Interviewer: The target is the protein with UniProt accession Q39962: DPTDGFTEVPLTEDNFVIQKPYDKPLNDRYSYKNGIRRLWVYENDKPFKVGSPTRPRTEIRIKGHDYSSGVWQFEGQVHVPEGTSGVTVMQVFGAVNKATALQLRVYNGDLKSYKSNSVATDIYNKWLRVNVIHKVGKGEITVFINGQQKLVVNDDGPAEHYFKCGVYAAPDGSSNYMESRWKNIKLYKSDNK

The starting binder is an antibody Fv: VH: QVQLVQSGAEVKKPGASVKVSCKASGYTFTDYYYMAWVRQAPGQGLEWMGLINPSGGSTWYAQKFQGRVTMTRDTSTSTVYMELSSLRSEDTAVYYCARGYYDEWMDYWGQGTLVTVSS VL: EIVLTQSPDFQSVTPKEKVTITCQASQSIGDYLLWYQQKPDQSPKLLIKYASESFRGVPSRFSGSGSGTDFTLTINSLEAEDAATYYCHQYDWLPPYTFGGGTKVEIK

Structure prediction before any mutation:
């Protein structure tokens, strides 16, 4: 199990900061009911910040546990409804020569690292368990889907890092409506021996 | 490693213009970073002037500087420029460029460029 | 535009003593508040982000607190190298992203 050897870092609602279109109230793009967080955005929504050239998003930014060393793990379960495409659903923020070290994106029912090979296929309308381990000292990020290792990539160098999940329209084009649902979001840190 | 290296100090007369450069290295210049300009008059605090998005060249200026400031970039040299026109003595300041993550903070600053405006 | 008012303008503090600096925003900015340190003839350096999160490499004696309109930077036990001017800076969703007027801290 990808959580073997890790200790859970407790999260409360104060750790879940929602980044959303700047002109929308929170409940127009986000809901949390019965343990499920629903995040959605439209292609023509405003960016998170006025004047930003970035695409629209509604994302959970995990606050309070930014890291630049050690071994950290994100865990969550994601459900993407059919029709959502061209969208980042999970990311590791921070890299030396770009904003992110990892983006997991959905294109036509495939979950991919950026636009590269699929990490999972046929993902629509079902729950997937996602685990992402970041070994900062090795510069390495490992992705697990339903407990199975699917990808190992380079983190592209040291930075201030944190995890995000939700929906963030991809720069190469997106569906008009984008939604992801998340539950059981957890953060772990590796145990020292 | 990220570096922002600014052009050297300048002495100008009132009414002239100054153009300060800021050369970036160690990261993808046209990625999702902006470049802000912040100035500091002698003995005074920091004053945010505006920003430029290097990928598309779009800008956002503080109202105080509208009509006098122009920010540009050259993607082939990874350099941003800030030009301030119709200089007055109160424009005497150290001018900083600073790289920002679009939704968070300015993490790297240039060394500063002193612009002195005197008759 | 959001105005940040810092207090005090100046403090002279005995080494190892606690320094407290406040910053008040003219309207709520949630926790989108940063603290910068600037030593003489140097560029500003980021200390605290999101009002209370230390930036990498920042000594543990620096801490931030607050949300909404009232924010505090604390230096728990002042060291000689901490003599500097401290600025709060807001990055809420609308430019301009303004700075407080600064608080100069000297060693007594």
């Amino acid at each position: 199990d990808p959580t073997d050897g890790f200790t859970e870092v407790p999260l409360t609602e104060d750790n879940f900061v929602i980044q959303k279109p700047y002109d929308k109230p929170l409940n127009d793009r986000y809901s949390y009911k019965n343990g499920i967080r629903r995040l959605w955005v439209y292609e023509n929504d405003k960016p998170f910040k006025v004047g930003s050239p970035t695409r629209p998003r509604t994302e959970i930014r995990i606050k309070g546990h930014d890291y630049s060393s050690g071994v950290w793990q994100f865990e969550g379960q994601v459900h993407v409804p059919e029709g959502t495409s061209g969208v980042t659903v999970m990311q590791v923020f921070g890299a030396v020569n770009k904003a992110t070290a990892l983006q997991l994106r959905v294109y036509n029912g495939d979950l991919k690292s950026y636009k590269s090979n699929s990490v999972a296929t046929d993902i629509y309308n079902k729950w997937l368990r996602v685990n992402v381990i970041h070994k900062v000292g090795k510069g390495e990020i490992t992705v697990f889907i339903n407990g199975q290792q699917k990808l190992v990539v380079n983190d592209d160098g040291p930075a201030e890092h944190y995890f995000k999940c939700g929906v963030y329209a991809a720069p190469d084009g997106s569906s008009n409506y984008m939604e992801s649902r998340w539950k059981n979001i957890k953060l772990y840190k590796s145990d020292n021996k | 490693q990220v570096q922002l290296v600014q052009s050297g100090a300048e002495v100008k007369k009132p009414g002239a213009s100054v153009k300060v450069s800021c050369k970036a290295s160690g990261y993808t210049f046209t990625d999702y970073y902006y470049m802000a300009w912040v100035r500091q008059a002698p003995g005074q605090g920091l004053e945010w002037m505006g920003l430029i998005n290097p990928s598309g060249g779009s800008t956002w200026y503080a109202q105080k500087f509208q009509g006098r400031v122009t920010m540009t970039r050259d993607t082939s040299t990874s350099t941003v420029y800030m030009e301030l026109s119709s200089l007055r003595s109160e424009d005497t300041a150290v001018y900083y460029c600073a790289r920002g993550y679009y939704d968070e903070w300015m993490d790297y600053w240039g060394q500063g460029t002193l612009v002195t405006v005197s008759s | 535009e959001i105005v940040l008012t810092q207090s005090p303008d100046f403090q002279s503090v005995t080494p190892k003593e606690k320094v407290t600096i406040t910053c008040q925003a003219s309207q709520s900015i949630g926790d989108y508040l940063l603290w910068y340190q600037q030593k003489p003839d140097q560029s500003p350096k980021l200390l605290i982000k999101y009002a209370s999160e230390s930036f990498r490499g920042v000594p543990s004696r620096f801490s931030g607190s607050g949300s909404g309109t009232d924010f505090t930077l604390t230096i728990n036990s002042l060291e000689a190298e901490d003599a500097a001017t401290y600025y709060c800076h807001q990055y809420d969703w609308l430019p301009p992203y303004t700075f407080g007027g600064g608080t100069k801290v000297e060693i007594k």

What is the site like?

Designer: It spans strands and loops, mixing aromatics such as F48, F93 and Y162 with charged residues such as K49, K63 and E160. Target residues have no prefix, while H: and L: mark the antibody's heavy and light chains, each numbered sequentially. Every structure and binding outcome here is computed, not measured.

Interviewer: What comes of H:T28->S, H:W105->Y, L:R56->I and L:Y91->E?

Designer: They are predicted to be neutral. They shrink two heavy-chain side chains and make the light chain more negative, but neither this design nor the start has a reliable placement on the target. The start remains the incumbent, our running best.

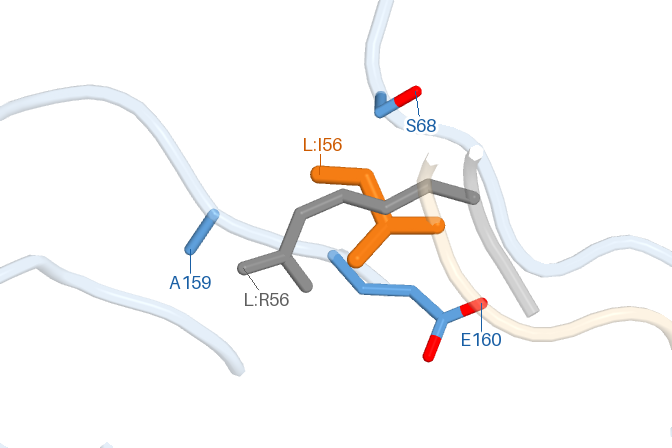
L:R56->I near S68, A159 and E160, with the old side chain gray, the new one orange and target residues blue. In every panel, a dashed line is a polar contact in that particular model; a bond that most other predictions lack is treated as absent in the text.

Interviewer: And H:Y33->M, H:D103->Q and L:K49->H?

Designer: Again the prediction is neutral. Removing a ring from CDR-H1, an acid from CDR-H3 and a lysine from the framework leaves the docking uncertain, so the incumbent stays.

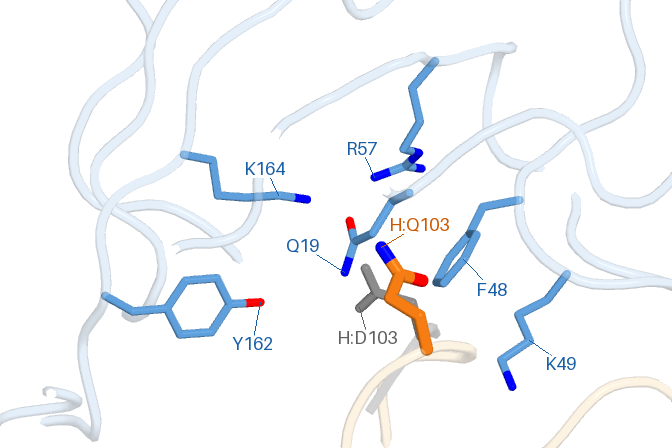
H:D103->Q with target residues including F48, K49 and R57.

Interviewer: What about H:Y33->W, L:Y32->F, L:H89->Q and L:L94->Y?

Designer: These are predicted to be neutral too, yet this design becomes the incumbent. CDR-H1 and CDR-L3 gain larger aromatic side chains and CDR-L1 loses a hydroxyl, still without trustworthy contacts.

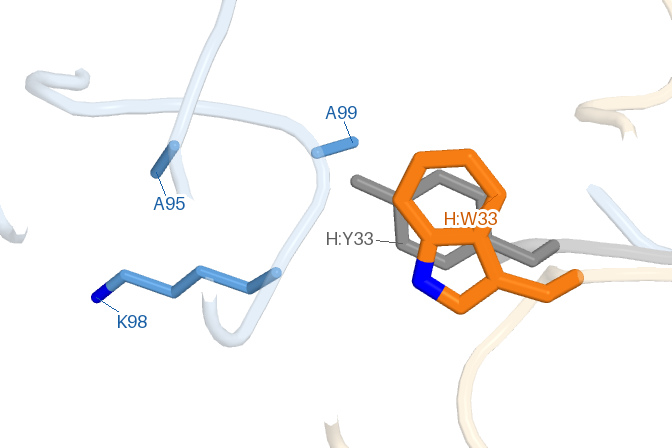
H:Y33->W near A95, K98 and A99.

Interviewer: And L:R56->L alone?

Designer: No change in affinity is expected. Trading this CDR-L2 charge for a hydrophobic side chain leaves the placement unresolved, and the mutation is dropped.

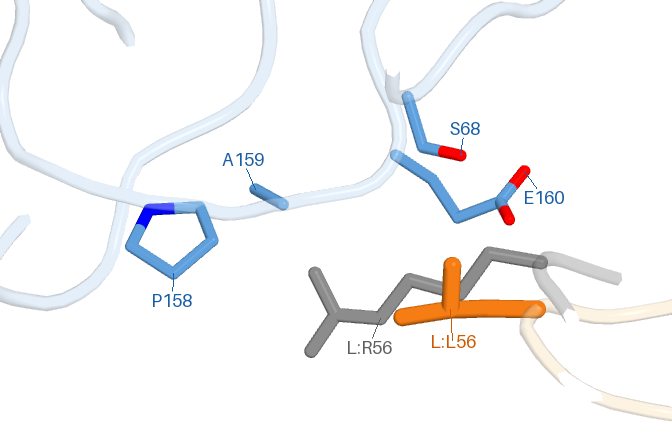
L:R56->L near S68, P158, A159 and E160.

Interviewer: How do H:N53->Y and L:F32->Y fare?

Designer: They are predicted to boost binding greatly, giving a new incumbent with a well-defined interface. In CDR-H2, H:Y53 rests against S52 and P53, while L:Y32 makes no lasting contact. An aromatic ring against proline plausibly helps seat the antibody, though neither mutation is isolated.

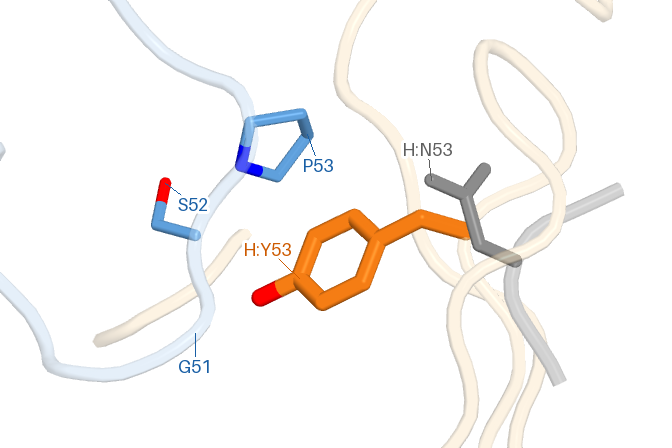
H:N53->Y beside G51, S52 and P53.

Interviewer: What does L:D92->Y do?

Designer: It is predicted to be neutral and is not kept. Acid or aromatic, this CDR-L3 residue only grazes K49. Elsewhere, L:D31 gains packing against K63, while H:W33 and H:R99 lose hydrogen bonds to the target backbone.

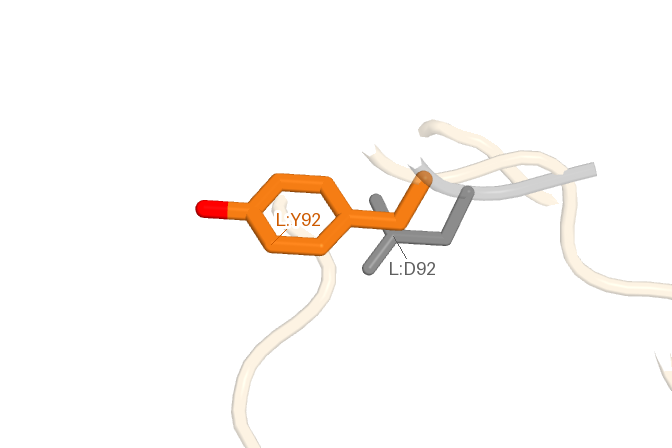
L:D92->Y, with no target residue close enough to draw.

Interviewer: And H:W33->Y, L:P96->D and L:Y97->L?

Designer: Together they are predicted to be harmless, but the incumbent holds. H:W33 hydrogen-bonds to the N97 backbone and lies against K98 and A99. Tyrosine bonds to the K98 and A99 backbones instead, suggesting that either polar aromatic suits this loop. Position L:96 stays out of steady contact, and L:97 loses a faint touch on K49.

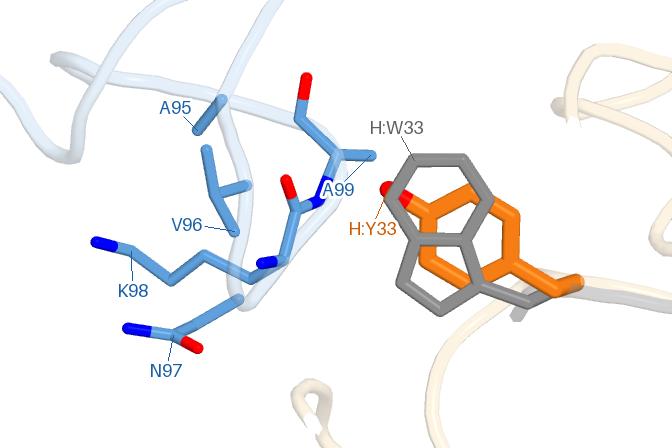
H:W33->Y beside the target loop from A95 to A99.

Interviewer: What about L:Y32->F with L:F55->Y?

Designer: That pair is computed to be unfavorable and is discarded. Position L:32 has no stable contact either way, and L:55 meets E160 with either ring. Farther off, H:W33 and H:R99 lose their bonds to the N97 and V96 backbones, and H:E104 leaves F93. The local contacts don't explain the decline.

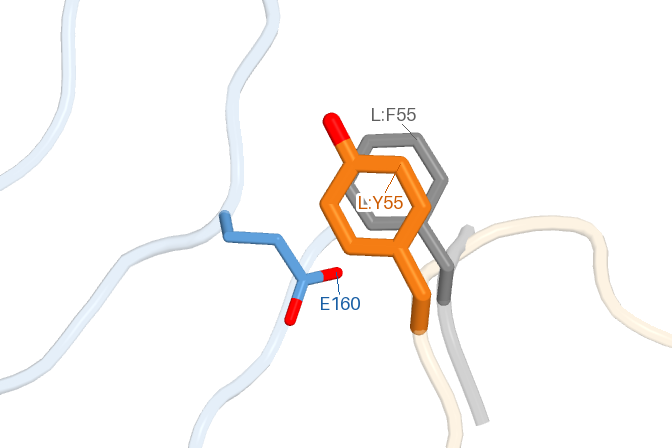
L:F55->Y beside E160.

Interviewer: And L:Y32->F with L:W93->Y?

Designer: This design is expected to enhance affinity greatly and becomes the incumbent. Previously unengaged, position L:32 now presses against F48 and K49. In CDR-L3, L:W93 lies against Y22 and F48, whereas tyrosine keeps F48 and adds a backbone-to-backbone hydrogen bond with V50. H:Y101 also gains contact with G94 and A95, though H:Y32 leaves P53 and T54. The smaller side chains may let the light chain settle against the target loop, but the credit belongs to the pair.

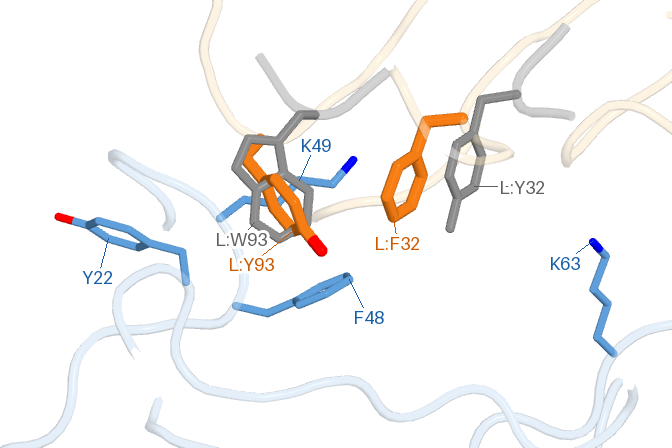
L:W93->Y and L:Y32->F with Y22, F48, K49 and K63.

Interviewer: What does L:F55->Y do by itself?

Designer: It is predicted to be neutral and is left out. Both rings contact E160, so the hydroxyl seems to add little. Neighboring L:R56 trades its salt bridge with E160 for packing and a hydrogen bond at P158.

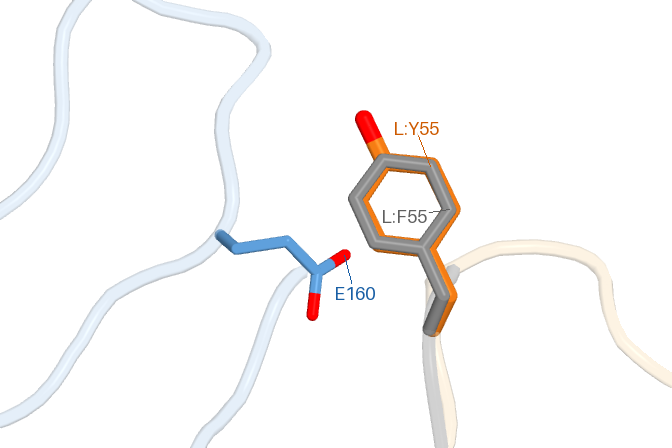
L:F55->Y next to E160.

Interviewer: And L:F32->Y, L:P96->D and L:Y97->L?

Designer: They are predicted to be deleterious, with some doubt, and the incumbent stands. Tyrosine still covers F48 and K49, and L:96 remains disengaged. The light touch of L:Y97 on K49 disappears, as does the salt bridge from L:R56 to E160. The two CDR-L3 mutations also appear in an earlier neutral design, so the hydroxyl at L:32 may be the liability, but the backgrounds differ.

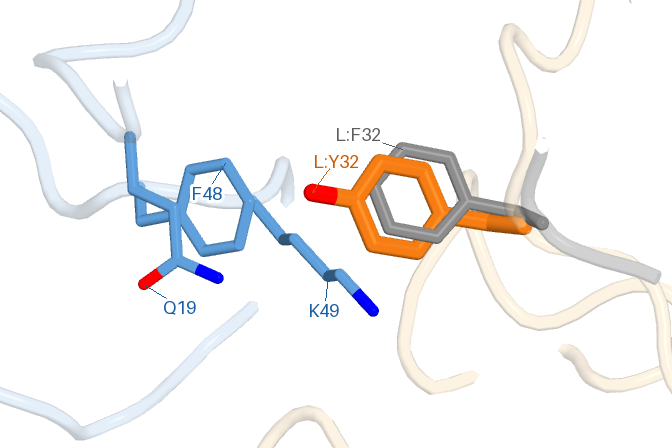
L:F32->Y near Q19, F48 and K49.

Interviewer: How about H:G56->S with L:F55->Y?

Designer: The predicted effect is neutral, and neither is retained. Position H:56 in CDR-H2 has no persistent contact as glycine or serine, and L:55 stays against E160. New packing on V96, N97 and K49 elsewhere accompanies loss of the L:R56 salt bridge.

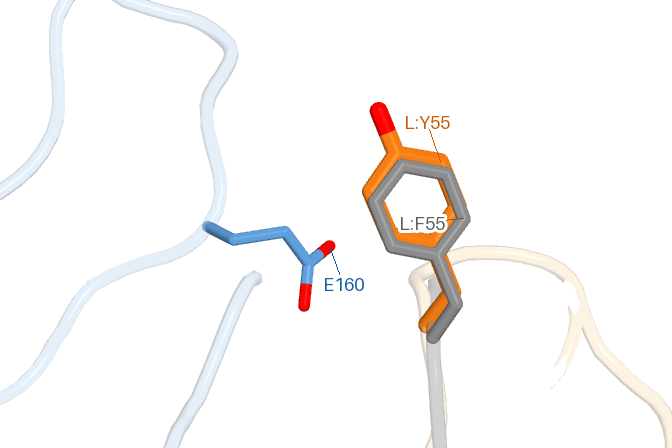
L:F55->Y with target residue E160.

Interviewer: What happens with H:Y27->S and H:D31->R?

Designer: They are predicted to diminish binding sharply and are rejected. In the incumbent, these CDR-H1 residues only brush the stretch from V96 to K98. Serine still skims N97, while arginine reaches P171. Despite new packing elsewhere, H:Y53, H:W60 and H:Y101 lose their hold on P53, G51 and G94, respectively. Losing the ring may unsettle CDR-H1, or a positive charge near K98 may displace the heavy chain.

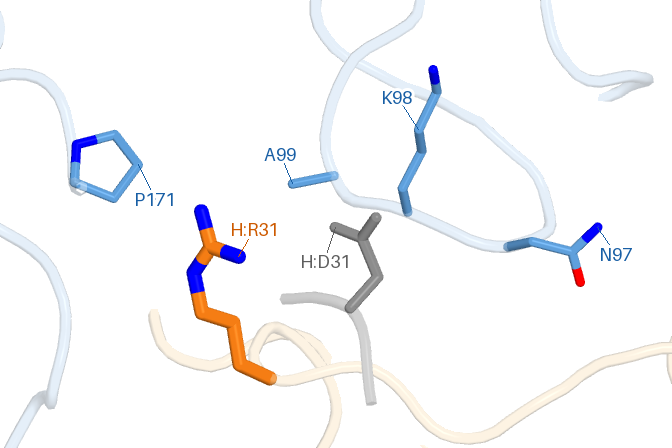
H:D31->R near N97, K98, A99 and P171.

Interviewer: And H:D31->E with L:P95->S?

Designer: These are predicted to be harmless but bring no gain, so the incumbent remains. Glutamate keeps the negative charge while losing glancing contacts with N97 and K98, and serine loses a similar touch on V50. Such marginal contacts appear dispensable. Meanwhile, L:E53 exchanges hydrogen bonds to the H65 and D66 backbones for a salt bridge with R61.

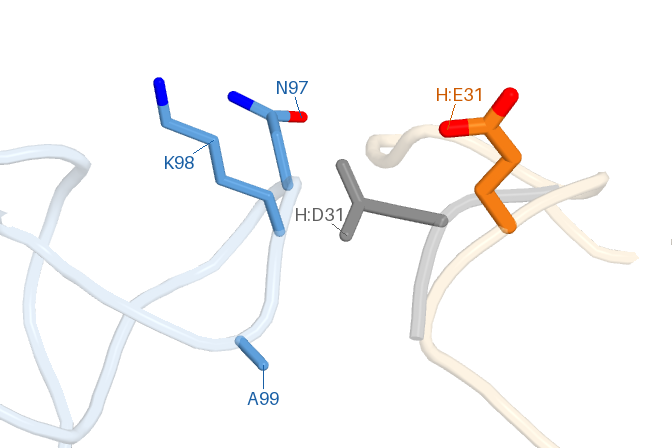
H:D31->E near N97, K98 and A99.

Interviewer: Which design is best overall?

Designer: The one carrying H:Y33->W, H:N53->Y, L:Y32->F, L:H89->Q, L:W93->Y and L:L94->Y, which is predicted to bind far better than the start: VH: QVQLVQSGAEVKKPGASVKVSCKASGYTFTDYWYMAWVRQAPGQGLEWMGLIYPSGGSTWYAQKFQGRVTMTRDTSTSTVYMELSSLRSEDTAVYYCARGYYDEWMDYWGQGTLVTVSS VL: EIVLTQSPDFQSVTPKEKVTITCQASQSIGDFLLWYQQKPDQSPKLLIKYASESFRGVPSRFSGSGSGTDFTLTINSLEAEDAATYYCQQYDYYPPYTFGGGTKVEIK

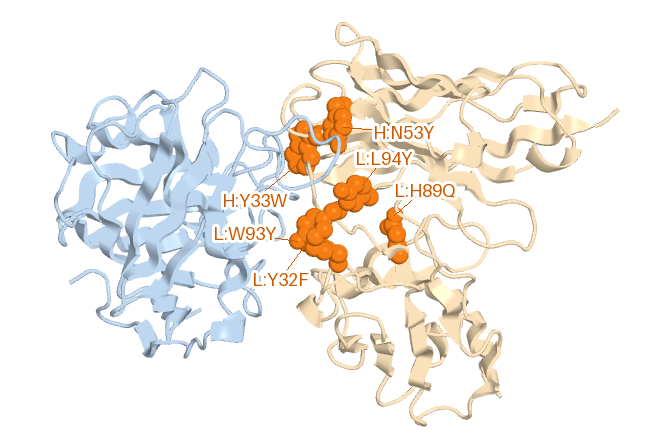
The final complex, with the target pale blue, the binder pale orange and side chains that differ from the start as orange spheres.

Interviewer: What does this target want from a binder?

Designer: The predictions favor aromatics along the loop from F48 to T54. H:Y53, L:F32 and L:Y93 come with the large gains, and H:W60, H:Y102 and L:Y94 cover the same loop. On the stretch from F93 to A99, they favor side chains that hydrogen-bond to backbone, namely H:W33, H:R99 and H:Y101, with H:W105 against F93 and Y162.

Complementary charges complete the modelled interface: H:D103 with R57, L:D31 with K63, and L:K49 with D66 and E160. Either phenylalanine or tyrosine serves at L:55 in this design, and the L:R56 salt bridge looks expendable. The predictions argue against combining serine at H:27 with arginine at H:31, against pairing L:F32 with L:Y55 while L:93 is tryptophan, and more tentatively against L:Y32 with L:D96 and L:L97 once L:Y93 is in place.